Substitutions in a minibinder against an HTH gntR-type protein

The target is a bacterial HTH gntR-type domain-containing protein.

Target sequence: MQFNNTPLKMIKRLTVAEQAFEILKQRIICEQYPSGYQLRQDELSKDMGLSRIPLREAFLRLQAEGFIDLVAHKGGVVRGLSLAEAIELFELRLLLETNLLAKAIPLLSEENLLAAEKALNAFDQLAEDRDKLSNATELNWQFHYWLYEPAGKIETIKILRKLHSNCERYLRRQILQENAFAVAHEQHFEILQHCRNRDSKAAVAQLSKHISGVFAQLKAMQAEFN

Starting binder sequence: MSREERFEEILKYLIEFLEKKIKKYKDSTSSTDKKILKKLKKTLKKLKKYKDLQDSGISYDYEDFKEVLQEAMDIMFEFMVLP

The predicted pose of the binder on its target:
Amino acid sequence: MQFNNTPLKMIKRLTVAEQAFEILKQRIICEQYPSGYQLRQDELSKDMGLSRIPLREAFLRLQAEGFIDLVAHKGGVVRGLSLAEAIELFELRLLLETNLLAKAIPLLSEENLLAAEKALNAFDQLAEDRDKLSNATELNWQFHYWLYEPAGKIETIKILRKLHSNCERYLRRQILQENAFAVAHEQHFEILQHCRNRDSKAAVAQLSKHISGVFAQLKAMQAEFN
Amino acid sequence: MSREERFEEILKYLIEFLEKKIKKYKDSTSSTDKKILKKLKKTLKKLKKYKDLQDSGISYDYEDFKEVLQEAMDIMFEFMVLP
């Protein structure tokens, strides 16, 4: 966690609202709160031991990040999942990430490569400890972030973080599969090796294959219905 | 390839996909995985019903068939590799 490694005199901690947001987000991603589920602030305030102010702040953030809709007289309603929406999210990721990686590779430092490798190795260790699977998507993001960061496209990376977060809802089942980490590791490792070799064309091609995997086939199937 | 042949290929692919996933989940004790397994089996049964109709030359409602294909595709999407 990036915020909990600060030295004690410079420790930056999550606010109560930020903690509530992360807890509620994880419950939505894990389908403890399924699509259409009604989140009531009064009930959650009592159940979580929080006042309504930080809880309302968490709800506003959940809406802003696309996890719930705030509906008059219903509170926060968990948004549904749509194949068409998911395909669009992954298409946006494909467009942005291949562009970022191509720009970043000539500028990659050893520090970036080592940070990406560290995230990849930590991701592998989660496969050995299945009780800690909740961190998998953050480590996956860290791997990608360190490879894209040298492109210097700060606003694009902020948007991409949100796209990754929204994609997490669709990827939950894969994280729980026995082989999921091994397949993801192999694909990420190949991308990293091409980055180390400064082979921009190969790295971008492998990243494109990585992102477009199942959704490209689903998109092709969906097109037959039109 | 004809449109009908393309739908037959999609049906065949989705059956194989669901069969592979059911095999992976059949021994899980997780309540979440059991719910997934029930959903997989229910959809697979529907897909196989249409496969049997096609193999027997029996007509069926194409809109109903497309709805079952869409249901299976939505399930397939839940199993994407983490990019």

Every structure and binding outcome described here comes from computation, and none has been measured.

I10V/F77L/V81I may render the binder far less potent than the starting design. No reliable pose emerges, so only the old contacts offer clues. I10, in the binder's first helix, meets target M221 and E224, and V81, in its tail, meets V183. F77, in the third helix, lies among target L83, A86, F90, Y170 and L218, a largely hydrophobic pocket that leucine may fill poorly.

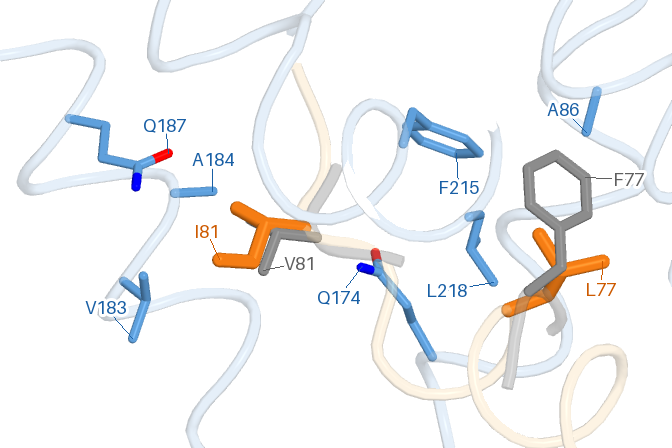
F77L and V81I near target A86, V183 and L218, with old side chains gray, new ones orange and target residues blue. These views use one predicted model apiece and draw its polar contacts as dashes; the description keeps to bonds found in a majority of the models.

For D33W/L69F, the predicted result is a large loss of binding, with no dependable structure. D33, in the binder's second helix, only grazes target L176, while L69, in the third, rests against F225. Either larger ring could crowd the interface.

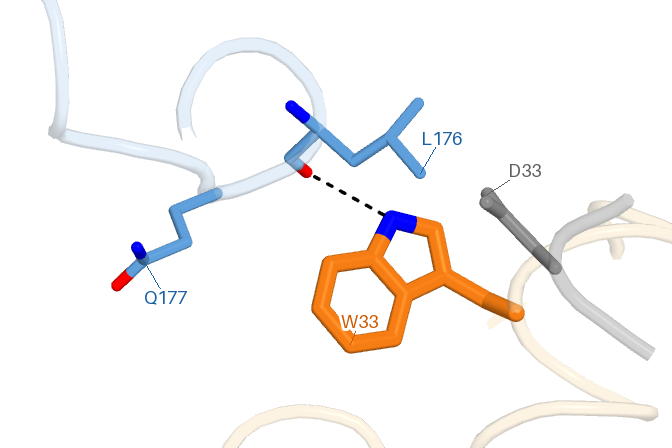
D33W beside target L176 and Q177.

R6E/F77L makes predicted binding much weaker and leaves the pose uncertain. Binder R6 forms a salt bridge with target E224, which glutamate would probably repel. F77L recurs here, however, so charge reversal cannot take sole blame.

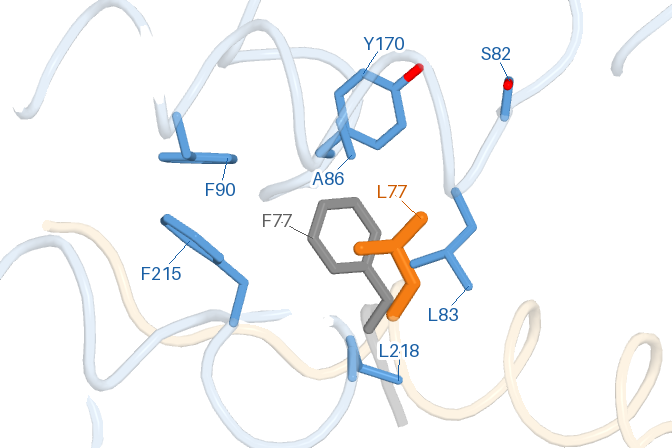
F77L with target L83, A86, F90, Y170 and L218.

Y13H/L82N leaves the modelled hold on the target far looser, without a credible arrangement. Binder Y13 lies against target Q217 and M221, and L82 against F123 and L171. Both replacements are more polar and may suit these largely nonpolar contacts poorly.

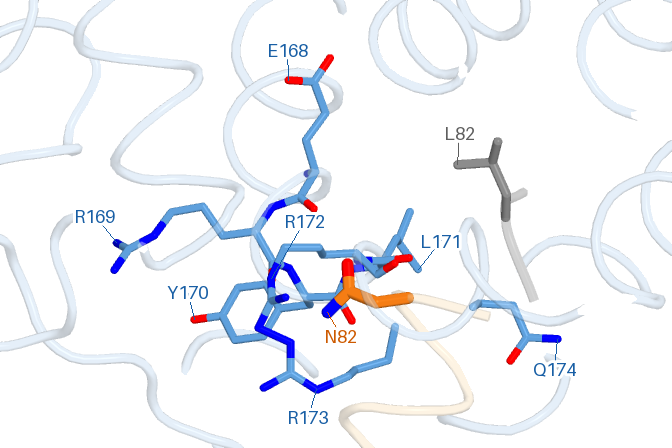
L82N near target Y170 and L171, with the variant superposed on the earlier design's pose.

The K66R/L69W/F79H variant is dropped, as it is predicted to bind far worse and cannot be placed reliably. Binder K66 and L69 both touch target F225, and F79 touches R173. This second aromatic replacement of L69 hints at limited room, although neither is tested alone.

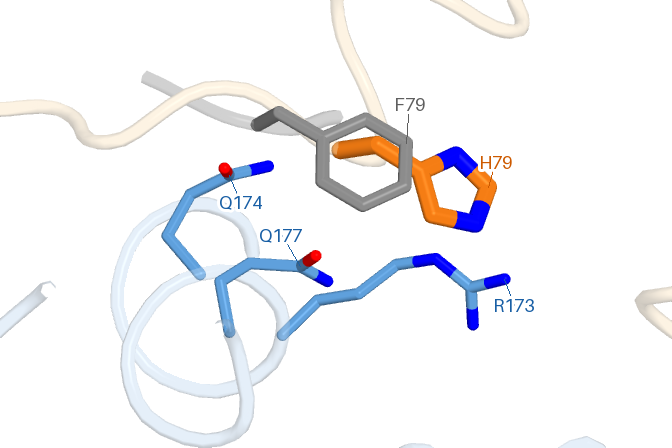
F79H beside target R173, Q174 and Q177.

The computed effect of F77Y/V81Q on binding is strongly negative, and the pose is unresolved. Tyrosine would bring a hydroxyl into the pocket around binder F77, and glutamine would set an amide against target V183. Either might bury a polar group without a partner.

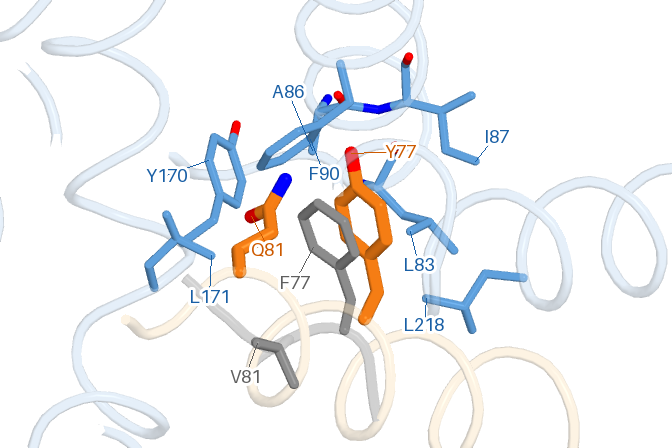
F77Y/V81Q, superposed on the earlier design's pose, with target L83, F90, Y170 and L218.

R3S/P83V may make the binder much less potent, and no trustworthy complex results. Binder R3 merely brushes target E224 and F225. The terminal P83, by contrast, nestles among target F90, L171, H210 and I211, with a backbone hydrogen bond to N140, so losing its rigid ring is the likelier cause.

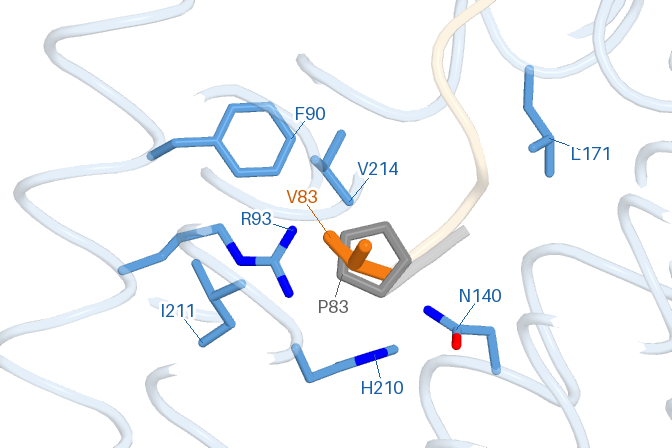
P83V among target F90, N140, L171, H210 and I211.

Binding of L14F/E78T/M80L is predicted to fall far below that of the starting design, again without a clear pose. The variant removes binder E78's salt bridge to target R173, puts a branched side chain where M80 meets V214 and F215, and enlarges L14 near M221. Their separate effects are unknown.

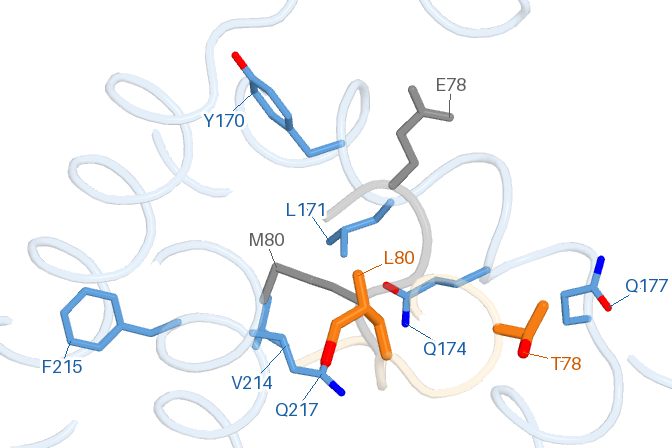
M80L and E78T near target Q174, Q177, V214 and F215.

T32I/Q70K makes predicted binding stronger, and the variant becomes the best design so far. In the binder's second helix, T32 has no lasting contact, whereas isoleucine finds a hydrophobic partner in target L176. Position 70 trades a hydrogen bond to target Q222 for contact with F225, plausibly through lysine's long aliphatic stem. Binder S28 and E78 also gain hydrogen bonds to target E178 and Q177, respectively, though D33 comes close to the like-charged E178.

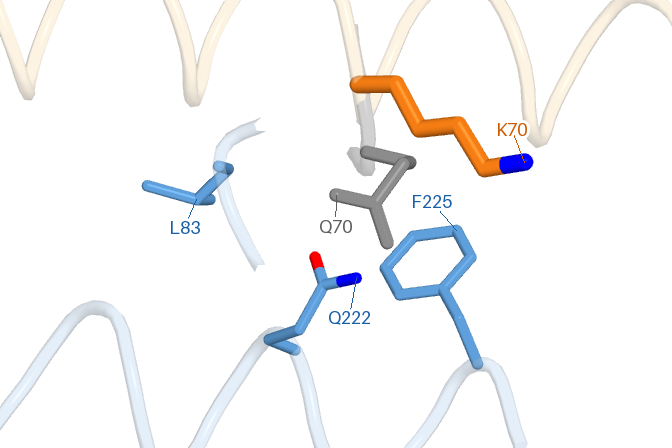
Q70K beside target L83, Q222 and F225.

R3I/F77V leaves the predicted hold looser than in the best design so far. Binder position 3 stays marginal, but valine at 77 keeps only target L83, giving up A86, Y170 and L218. Binder M73 also loses target L218, and S28 its hydrogen bond to E178, despite new contacts at L176 and Q177. With the leucine and tyrosine variants, this suggests that the pocket prefers a large, nonpolar ring.

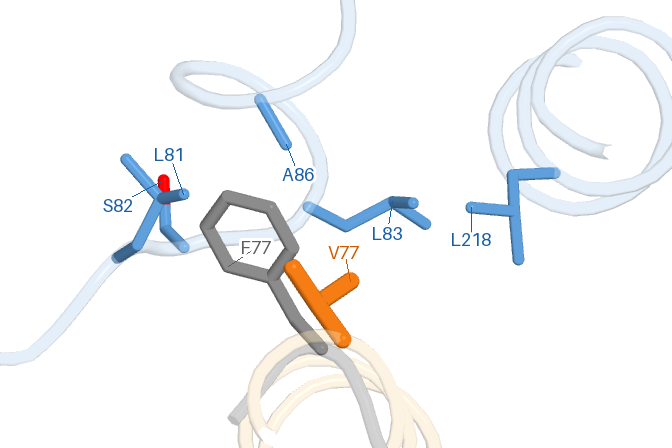
F77V near target L83, A86 and L218, with the old binder superposed on the new pose.

The K35E/M80A variant is a keeper, predicted to bind better than the best design so far. Binder position 35 has no persistent contact before or after. At the start of the tail, alanine retains target F215 but loses M80's contact with V214 and its backbone hydrogen bond to Q174. The contacts do not explain the gain. A small residue may let the tail settle more easily, which would also fit the poor showing of the variant containing M80L.

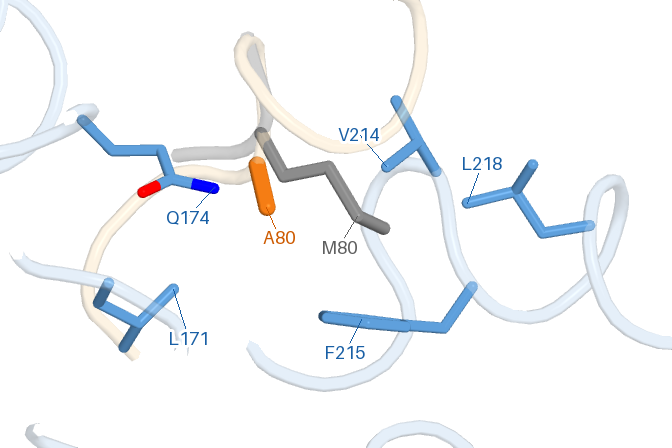
M80A with target Q174, V214 and F215.

The predicted effect of R6E/I32R/F79W on binding is sharply negative, and no convincing pose is found. R6E again removes the salt bridge to target E224, and I32R puts a charge where isoleucine meets target L176. Tryptophan adds bulk where binder F79 now only skims target Q174, Q177 and V214. Any of these could contribute.

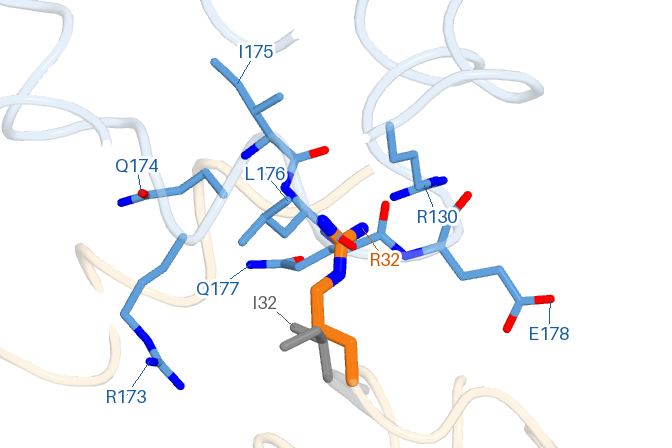
I32R near target R173, L176 and E178, with the variant superposed on the earlier design's pose.

I10M/L14M/D33N may render the binder less potent than the best design so far. Both methionines keep contact with target M221, and M10 also reaches F225. N33 replaces a like-charge encounter with target E178 by an added hydrogen bond. These changes look favorable and do not explain the decline, although binder Y25 loses its hydrogen bond to target Q177 and M76 its contact with Q217.

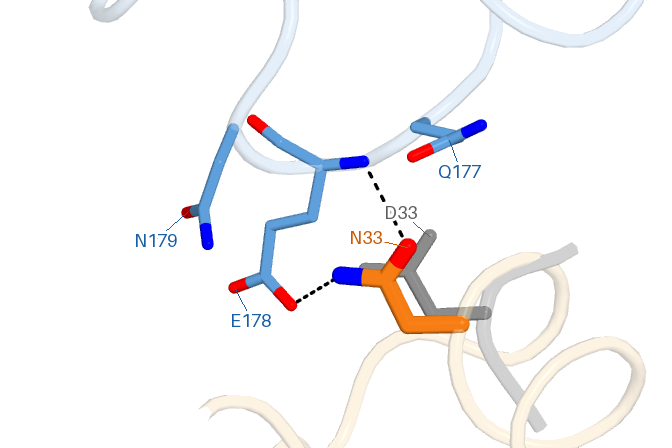
D33N beside target Q177, E178 and N179.

For E71A/L82V, the computed result is rough parity with the best design so far, which is retained. Binder position 71 makes no regular contact in either form. Valine at 82 keeps target F123 but no longer reaches N140, L171 or I175. Given the earlier variant containing L82N, hydrophobic character may matter more here than length.

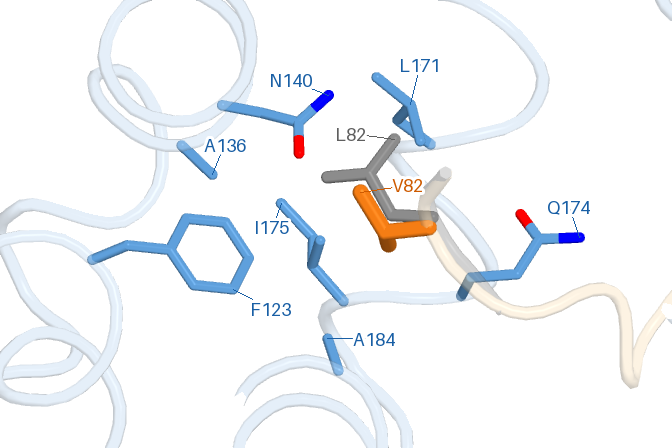
L82V with target F123, N140, L171 and I175.

R3K/Y13F/S30V makes modelled binding stronger, and all three substitutions are carried forward. Where R3 hardly reaches the target, K3 forms a salt bridge with E224 and a hydrogen bond to its backbone. F13 keeps target Q217 and M221, suggesting that the hydroxyl is dispensable, and V30, in a binder loop, leans on target E178, which serine only brushes. Binder I32 adds contacts with target R173 and Q177, and P83 with L171, while Y25 loses its hydrogen bond to Q177. No single substitution can be credited.

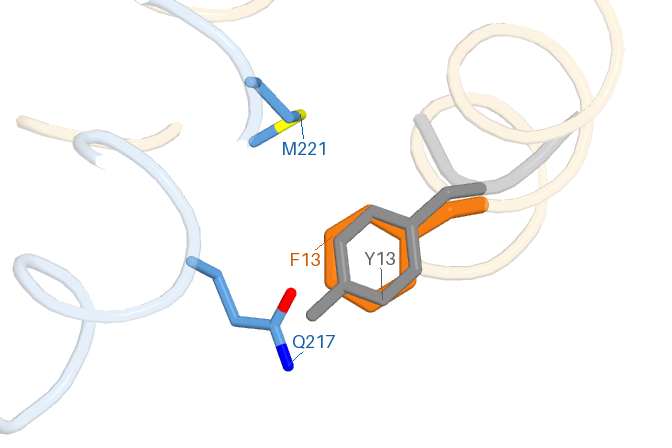
Y13F against target Q217 and M221.

V81P/L82V leaves the predicted hold far looser than in the best design so far. The binder's tail shifts: position 81 moves from target V183 and A184 to G213, and position 82 exchanges F123, N140, L171 and I175 for Q174. Binder V30 and I32 lose contacts too. Since L82V is tolerated in an earlier variant, proline's constraint on the backbone is the likelier cause.

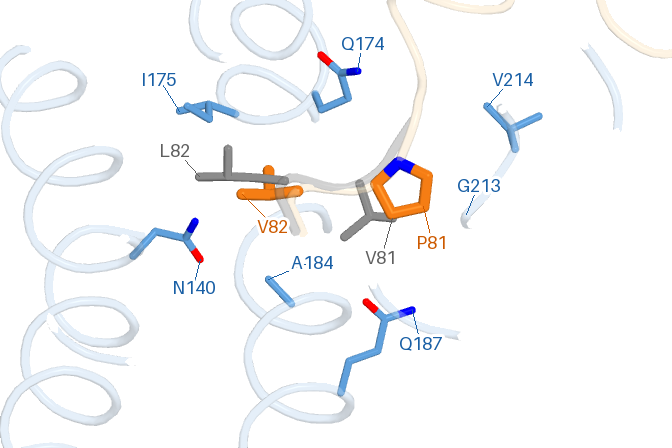
V81P and L82V near target Q174, I175, A184 and G213.

The best design overall carries R3K/Y13F/S30V/T32I/K35E/Q70K/M80A. It is predicted to bind far better than the starting design, with a confidently modelled interface in which binder E35 now forms a salt bridge with target R173.

Final binder sequence: MSKEERFEEILKFLIEFLEKKIKKYKDSTVSIDKEILKKLKKTLKKLKKYKDLQDSGISYDYEDFKEVLKEAMDIMFEFAVLP

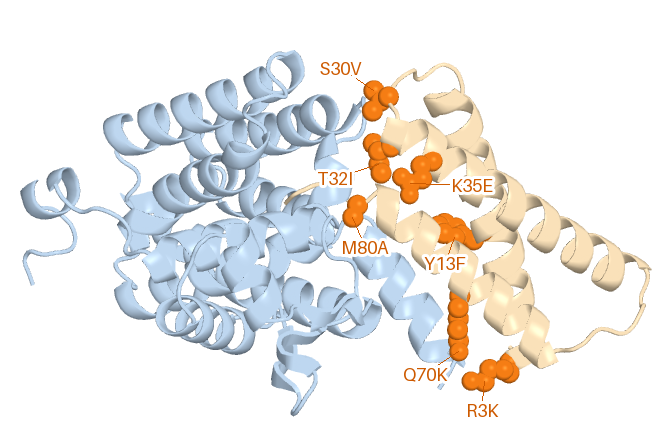
The final complex, with the target pale blue, the binder pale orange and side chains that differ from the start as orange spheres.

The predictions favor a hydrophobic center in the binder's third helix, with phenylalanine at 77 among target L83, A86, Y170 and L218, and methionines at 73 and 76 against L218 and M221. In the tail they favor alanine at 80, valine at 81, an aliphatic residue at 82 against target F123, and proline at 83 near F90 and I211. Nonpolar binder residues at 10 and 13 cover target M221, isoleucine at 32 meets L176, and leucine at 69 and lysine at 70 meet F225. Complementary charges complete the interface, with positive residues at binder 3 and 6 for target E224 and negative ones at 35 and 78 for R173.

Although the evidence comes from combined substitutions, the predictions argue against replacing binder F77 or P83, reversing the charge at 6, placing aromatic bulk at 69, and introducing proline at 81 or polar side chains at 81 and 82.